Tuning an antibody Fv against an archaeal ArsR regulator

The target is an ArsR family transcriptional regulator from Thermoprotei, possibly a single domain of it: MSVLLTSRGRYKILKVIYDYGEVNISRIARETGLNYSYVRKYLNELKSAGIVNERIFGRAKMYSINYTSSKALLVRDLLKVLDEVES

The starting binder is an antibody Fv: VH: EVQLQQSGAELVKPGASVKLSCTASGFTSTSPLLHWVKQRPEKGLEWIGRINLFTDTTKYDPKFQDKATITADTSSNTAYLQLSSLTSEDTAVYYCAGTEIETLVYWGQGTTLTVSS VL: DIQMTQSPASLSASVGETVTITCRASGNIGKYLAWYQQKQGKSPQLLVYNANNLADGVPSRFSGSGSGTQYSLKINSLQPEDFGSYYCQHNSRLSVTFGGGTKLEIK

This is the structural model for those sequences.
């Protein structure tokens, strides 16, 4: 299962979503410094796994953690622990 | 729909501390950021900092790092702004603001703080 | 850290005129810029987000434009209710920066 934090790039994407609450894909790419196509691909994987929700606002695609999902709650708890270690 | 209700006006003496509150209704997991903004009389808007109501994480403008403390009670959807060592420079209206589409869309009515001897 | 320079600081115009307020960023902000209106004694209200998108309920006489470091708010055919203060705002890395503001007075 490689949907979770298997690389620093994947961690960065999840961290931006976690910190913002809800965030546009273009901002995720900008603030992580990651390739847009890579970000889009991983967000689609996260959406398919039920870890993030996608919402359309005008022309913007907004992403947030799906706190009704047990997988997403595990991701949240992992991000919280990793945030404490990295600080 | 997000609505923000702020606590009432405060009159305090220099050197004291004060704690202002902002209660949100309609906040969801998709709109958890709540910001505090200062506006001195006839001055512009100054960002103080923000809190994520869901994670309790904060960030401050460096100018306010030693002046302001932002906390929250997620059970009541309430954020607090504590200001310490008050001076006349702290006399201002303080707004709370909530986000949508990464933008400050929802604004409280403002709380007037007067620091006077 | 991005600095926002807003101009002019004050502006006087007649009803029916067209005015433009500008905001310059110290670095490329990727259209992550908003415009706010604040009428005296009231809370700020969002006019434009992401440089050129009108917020719900904002009259079409308002428009935002710009990219990179230069951004503008244009108000066509000024109405009496348009006077007040205007602020640009950028946010990144969960931090917010406001421009210095423009006070628009109607002659």
């Amino acid at each position: 299962m490689s949907v979770l934090l298997t690389s620093r790039g994947r961690y960065k994407i999840l961290k931006v979503i976690y910190d913002y609450g809800e965030v546009n894909i273009s901002r995720i790419a900008r603030e992580t410094g990651l390739n847009y196509s890579y970000v889009r691909k991983y967000l689609n994987e996260l959406k398919s796994a039920g870890i993030v929700n996608e919402r359309i606002f005008g022309r913007a695609k907004m992403y947030s953690i799906n706190y009704t999902s047990s997988k997403a709650l595990l991701v949240r708890d992992l991000l919280k622990v990793l945030d404490e270690v990295e600080s | 729909e997000v609505q923000l209700q702020q606590s009432g006006a405060e009159l305090v003496k220099p050197g004291a501390s004060v704690k202002l509150s902002c209660t949100a209704s309609g906040f969801t997991s998709t709109s958890p950021l709540l910001h505090w903004v200062k506006q001195r009389p006839e001055k512009g808007l100054e960002w103080i900092g923000r809190i994520n109501l869901f994670t309790d994480t904060t960030k401050y403008d460096p100018k306010f790092q030693d002046k302001a403390t932002i906390t929250a009670d997620t059970s009541s959807n309430t954020a607090y702004l504590q200001l310490s060592s008050l001076t006349s420079e702290d006399t201002a209206v303080y707004y709370c603001a909530g986000t949508e589409i990464e933008t400050l869309v929802y604004w409280g009515q403002g709380t007037t703080l007067t620091v006077s001897s | 850290d991005i600095q926002m320079t807003q101009s002019p600081a004050s502006l006087s115009a007649s009803v029916g005129e067209t005015v433009t307020i500008t905001c310059r960023a110290s670095g490329n902000i990727g259209k992550y810029l908003a415009w706010y209106q604040q009428k005296q004694g009231k809370s700020p209200q969002l006019l434009v987000y992401n440089a050129n998108n009108l917020a719900d309920g904002v009259p079409s006489r308002f428009s935002g434009s710009g990219s990179g470091t230069q951004y503008s708010l244009k108000i066509n055919s000024l109405q009496p209710e348009d006077f007040g203060s205007y602020y640009c705002q950028h946010n990144s890395r969960l931090s917010v920066t406001f421009g210095g503001g423009t006070k628009l007075e109607i002659k």

Binder residues are labelled HC or LC for the heavy or light chain, and are numbered sequentially along each chain. Residues without a label belong to the target. All structures and changes in binding here are computed, and none has been measured.

The site centres on a helix carrying Y18, D19 and Y20 and the loop that follows, G21 to N24. Around it lie a helix bearing R27, R30 and E31, strands bearing R55, F57 and M62, and a loop with Y67. HC CDR-H2 starts out against Y18 and Y67, CDR-H3 reaches the strands and R27, and LC CDR-L3 covers Y20. Each variant is built on the best design so far, the working design, and compared with it.

With HC S29L in CDR-H1, the binder is predicted to bind about as well as before. Neither serine nor leucine makes a steady target contact, so the added hydrophobic bulk seems to have little to work with. The working design stays as it is.

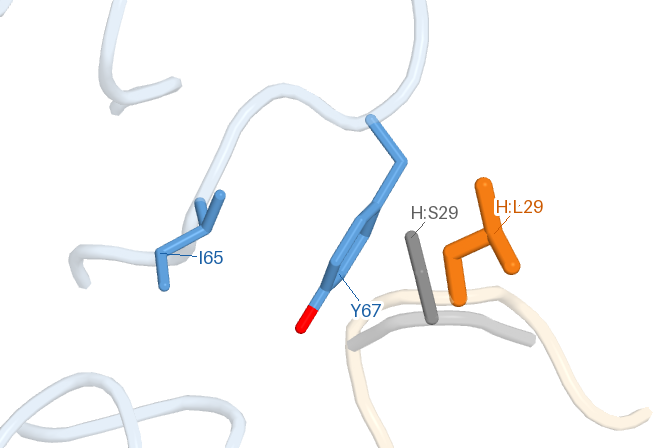
HC S29L near the target's I65 and Y67, with the old side chain in gray, the new one in orange and target residues in blue. The close-ups each come from a single predicted structure, whose polar contacts are dashed; only those that persist from model to model count as bonds in the text.

Introduced together, HC T30R + HC T55S improve predicted binding. In CDR-H1, threonine 30 packs on E22. Arginine keeps that contact, extends to R55 despite their shared positive charge, and hydrogen-bonds to Y67 through its backbone. In CDR-H2, position 55 trades packing on Y18 for packing on R76 and a backbone hydrogen bond to K80, while neighbouring HC F54 gains a backbone bond to R76. Engaging this additional helix may outweigh the contacts lost at HC P32 and LC L94, though neither swap can take the credit alone. Both enter the working design.

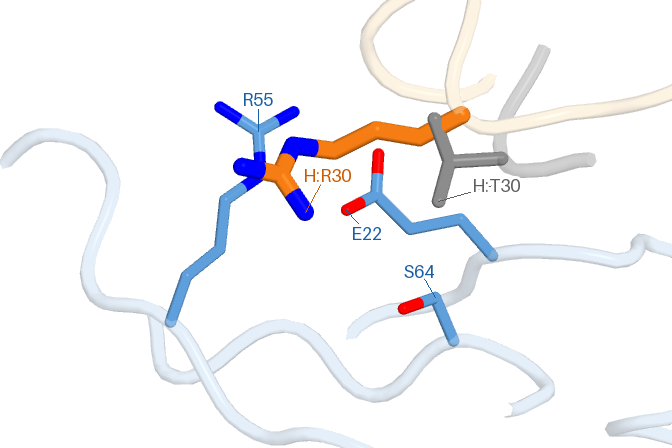
HC T30R beside the target's E22, R55 and S64.

The predicted effect of LC G30Y, in CDR-L1, is neutral. Glycine only grazes the target's R30, whereas tyrosine packs against it. However, LC N28 loses its backbone hydrogen bond to the same arginine, so this may be an even trade. Glycine stays.

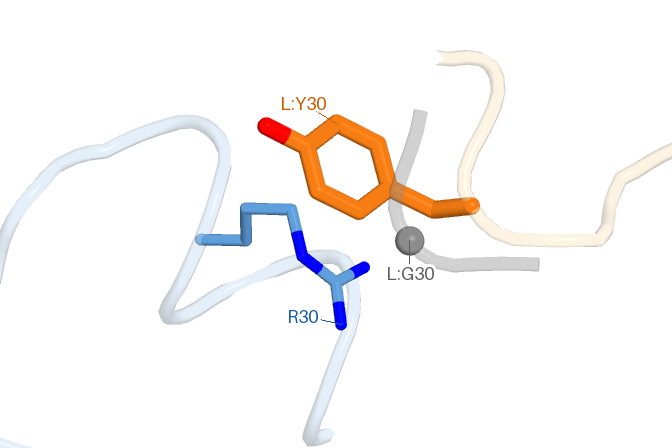
LC G30Y next to the target's R30.

With HC S31K + HC E102V, the modelled complex seems far more loosely bound. HC S31 hydrogen-bonds to the backbone of Y20, while lysine finds no steady partner. HC E102, in CDR-H3, forms a salt bridge with R27 and hydrogen-bonds to both the backbone and side chain of N24. Valine packs on Y20, V23 and R27 but cannot replace those polar bonds. Losing the glutamate is a plausible cause, although the two swaps are not separated. Both are dropped.

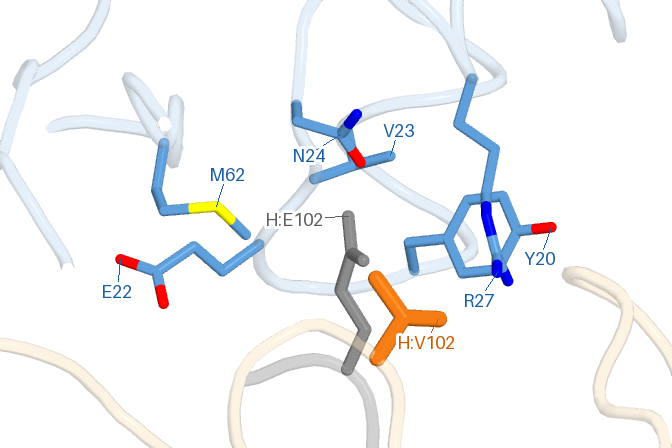
HC E102V among the target's Y20, E22, V23, N24, R27 and M62.

As for HC I101A, also in CDR-H3, the binder ends up with better predicted binding. Isoleucine packs on F57. Alanine keeps that contact, touches M62 and adds a backbone hydrogen bond to E22, while HC E100 now packs on F57 too. A smaller side chain may let the loop settle closer to the strands, bringing its backbone within reach of the target. The swap joins the working design.

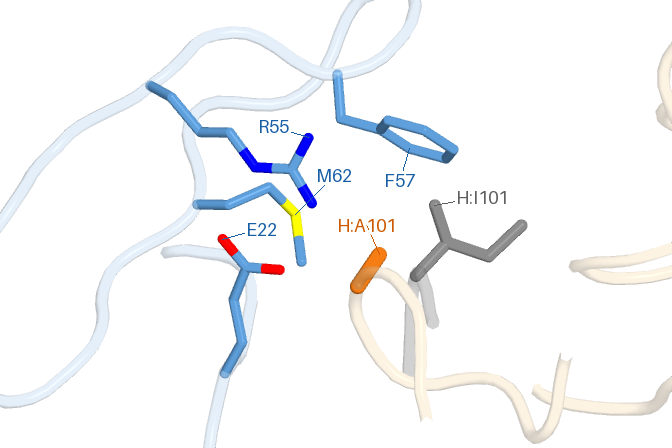
HC I101A with the target's E22, R55, F57 and M62.

When introduced into this binder, HC F54Y + LC R93P sharply impair predicted binding. Tyrosine at HC 54 still packs on Y67, but the backbone bond to R76 is gone. LC R93, in CDR-L3, packs on V16, D19 and Y20, forms salt bridges with D19 and E31, and bonds to Y20 through its backbone. Proline, with no charge and no backbone NH, only packs on Y20 and E31. The salt bridge from HC E102 to R27 also disappears. Neither swap is kept.

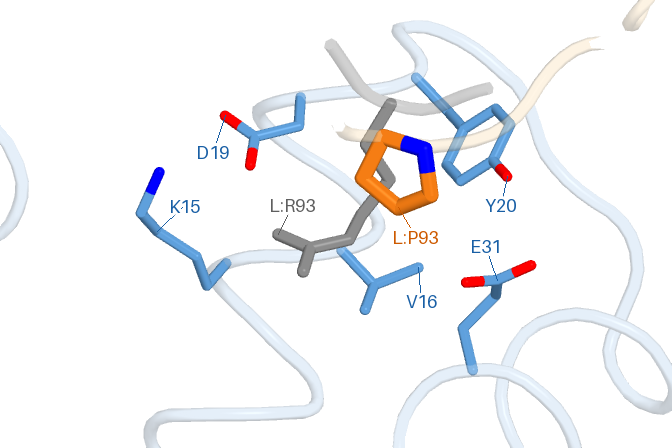
LC R93P facing the target's K15, V16, D19, Y20 and E31.

The effect of LC R93P alone on predicted binding is negative. Both of the arginine's salt bridges vanish again, and new contacts from HC F54 to Y18 and L73 do not make up the loss. This suggests that the acidic pair D19 and E31 favors a positive partner, even with K15 nearby. The drop is smaller than with both swaps, so HC F54Y may have added a cost. Arginine stays.

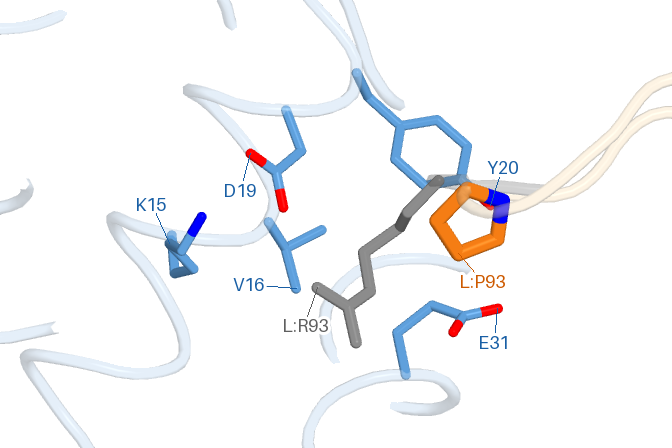
LC R93P, as a single swap, with the target's K15, V16, D19, Y20 and E31.

With LC N91L, in CDR-L3, the modelled complex seems more tightly bound. Asparagine's hydrogen bond to R27 comes from its backbone, so leucine can keep it while adding packing on Y20. A nonpolar side chain against that aromatic ring probably explains the gain. HC S55 also picks up packing on K80. The working design takes the leucine.

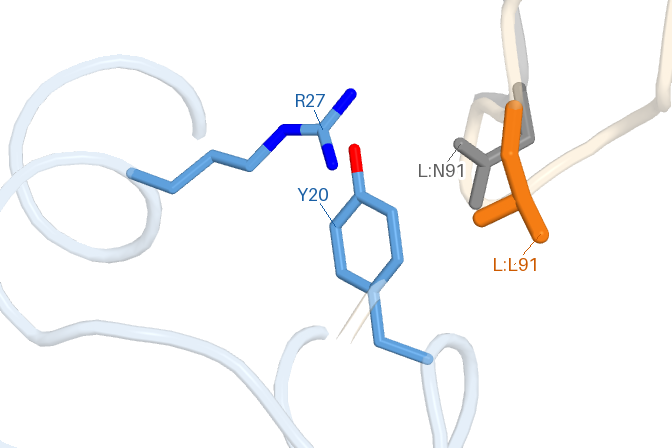
LC N91L beside the target's Y20 and R27.

As for HC S55Q + HC A101S, the binder is predicted to bind far worse. Glutamine bonds to the backbone of Y18 in place of its side chain and reaches Y67, but stops packing on K80. Meanwhile, HC N52 and HC P32 lose their contacts with Y67, and HC R30 no longer packs on E22. Serine at HC 101 keeps alanine's contacts and touches M62. The longer glutamine may displace its neighbours, or serine's hydroxyl may sit poorly by F57; this pairing cannot tell us which. Both are discarded.

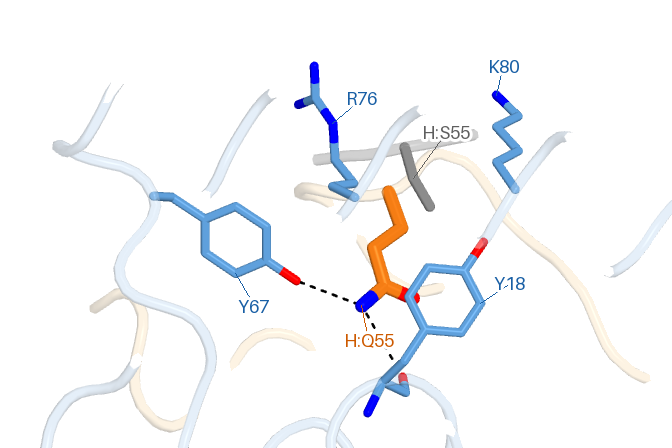
HC S55Q among the target's Y18, Y67, R76 and K80.

Added together, HC P32H + LC N53Q weaken predicted binding. Proline in CDR-H1 packs on G21 and Y67, while histidine keeps only Y67. Nearby, CDR-H2 loses hydrogen bonds to Y67 and R76 and packing on K80. LC 53, in CDR-L2, has no steady target contact with either side chain. The pair is set aside.

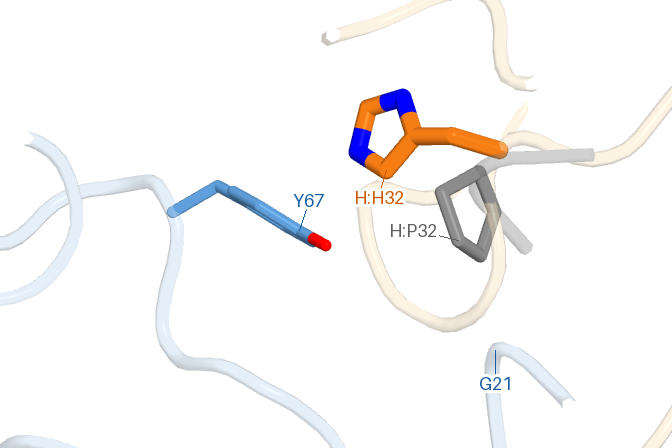
HC P32H near the target's G21 and Y67.

The effect of HC P32H by itself is negative for predicted binding, so it is enough to account for the pair's decline. Position 32 again loses G21, and CDR-H2 again gives up its backbone bond to R76 and HC S55's packing on K80, though HC S31 and HC F54 gain some packing. Compact, rigid proline probably fits against the glycine and shapes the loop in a way histidine cannot. It stays.

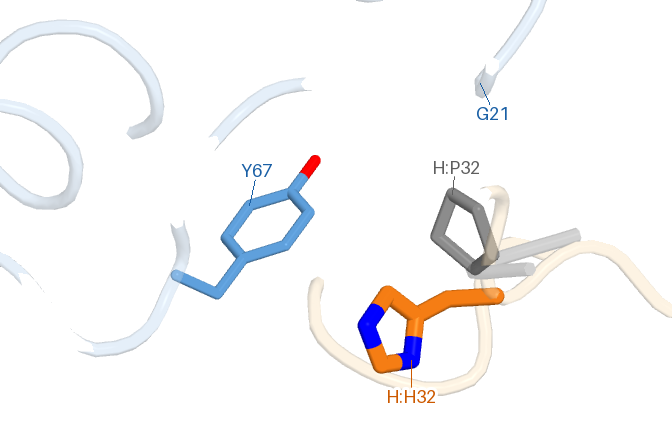
HC P32H, as a single swap, with the target's G21 and Y67.

With LC N52D, the modelled complex seems just as tightly bound. This CDR-L2 position makes no steady target contact before or after, so the new negative charge has no evident partner. The swap is not adopted.

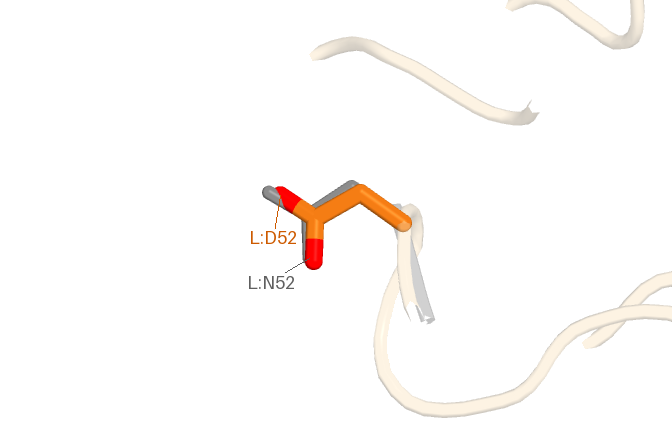
LC N52D, with no target residue close enough to be drawn.

As for HC T57D, in CDR-H2, predicted binding ends up about the same. Threonine hydrogen-bonds to Y18 and packs on K80. Aspartate only packs on Y18 and puts a negative charge near D19 and D83. That looks unfavorable, and the contacts do not explain why it is tolerated. Threonine remains.

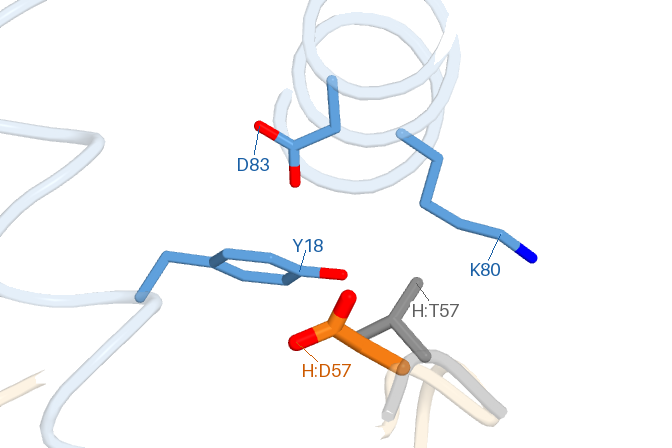
HC T57D near the target's Y18, K80 and D83.

When introduced into the working design that now carries LC L91, LC R93P greatly impairs predicted binding. Proline again forfeits the salt bridges to D19 and E31 and the packing on V16 and D19. The extra leucine contact on Y20 is apparently no substitute for pairing those charges. Arginine is retained.

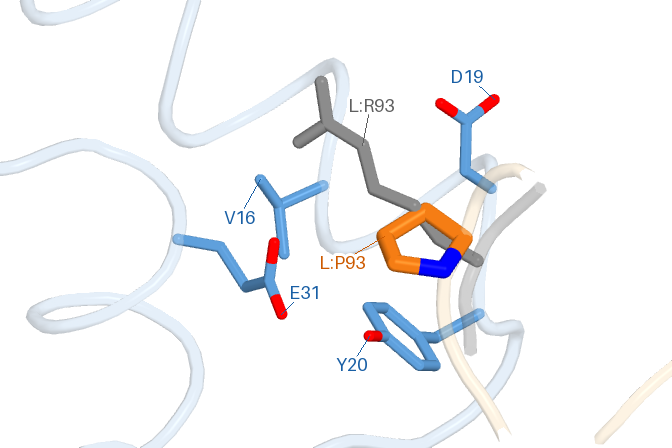
LC R93P with the target's V16, D19, Y20 and E31.

The predicted effect of LC G30Y on the current working design is neutral. Tyrosine packs on the target's R30 as before, this time with no contact lost elsewhere. That suggests the packing itself is worth little, rather than being cancelled by a loss. Glycine stays.

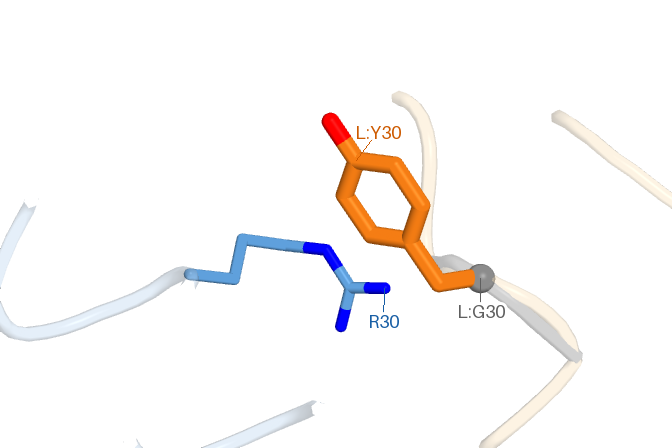
LC G30Y against the target's R30.

With LC N53Q alone, the modelled complex seems as tightly bound as before. Neither amide makes steady contact with the target, which fits HC P32H being the cause of their earlier joint decline. The working design is unchanged.

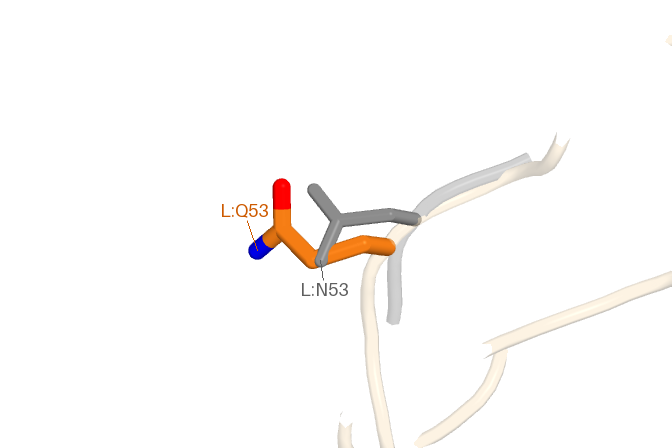
LC N53Q, with no target residue near enough to be drawn.

The best design carries HC T30R + HC T55S + HC I101A + LC N91L. It has a confidently modelled interface and is predicted to bind far better than the start: VH: EVQLQQSGAELVKPGASVKLSCTASGFTSRSPLLHWVKQRPEKGLEWIGRINLFSDTTKYDPKFQDKATITADTSSNTAYLQLSSLTSEDTAVYYCAGTEAETLVYWGQGTTLTVSS VL: DIQMTQSPASLSASVGETVTITCRASGNIGKYLAWYQQKQGKSPQLLVYNANNLADGVPSRFSGSGSGTQYSLKINSLQPEDFGSYYCQHLSRLSVTFGGGTKLEIK

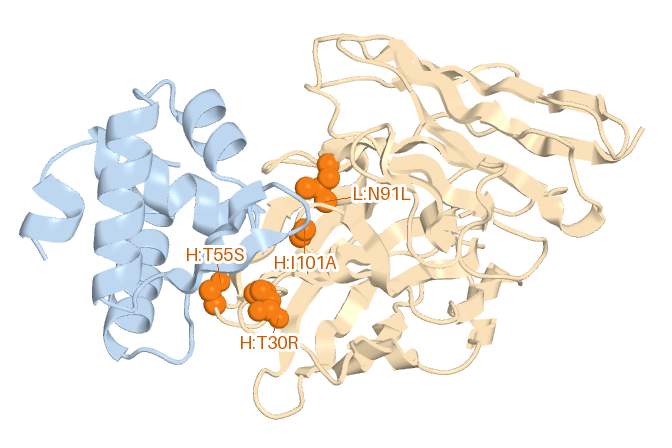
The final complex, with the target in pale blue, the binder in pale orange and side chains that differ from the start as orange spheres.

The predictions favor a binder that surrounds the target's Y20 and pairs the charges on either side. The clearest preferences are a long positive side chain at LC 93 for D19 and E31, a nonpolar leucine at LC 91 for Y20, a small alanine at HC 101 against F57, and proline at HC 32 against G21 and Y67. Glutamate at HC 102 for N24 and R27, arginine at HC 30 by E22, and a small serine at HC 55 by Y18, R76 and K80 also feature, though their support comes from paired swaps.

The predictions argue against proline at LC 93 and histidine at HC 32, and less firmly against removing the charge at HC 102 or lengthening HC 55. They show little return from extra bulk at HC 29 or LC 30, or from the swaps tried in CDR-L2.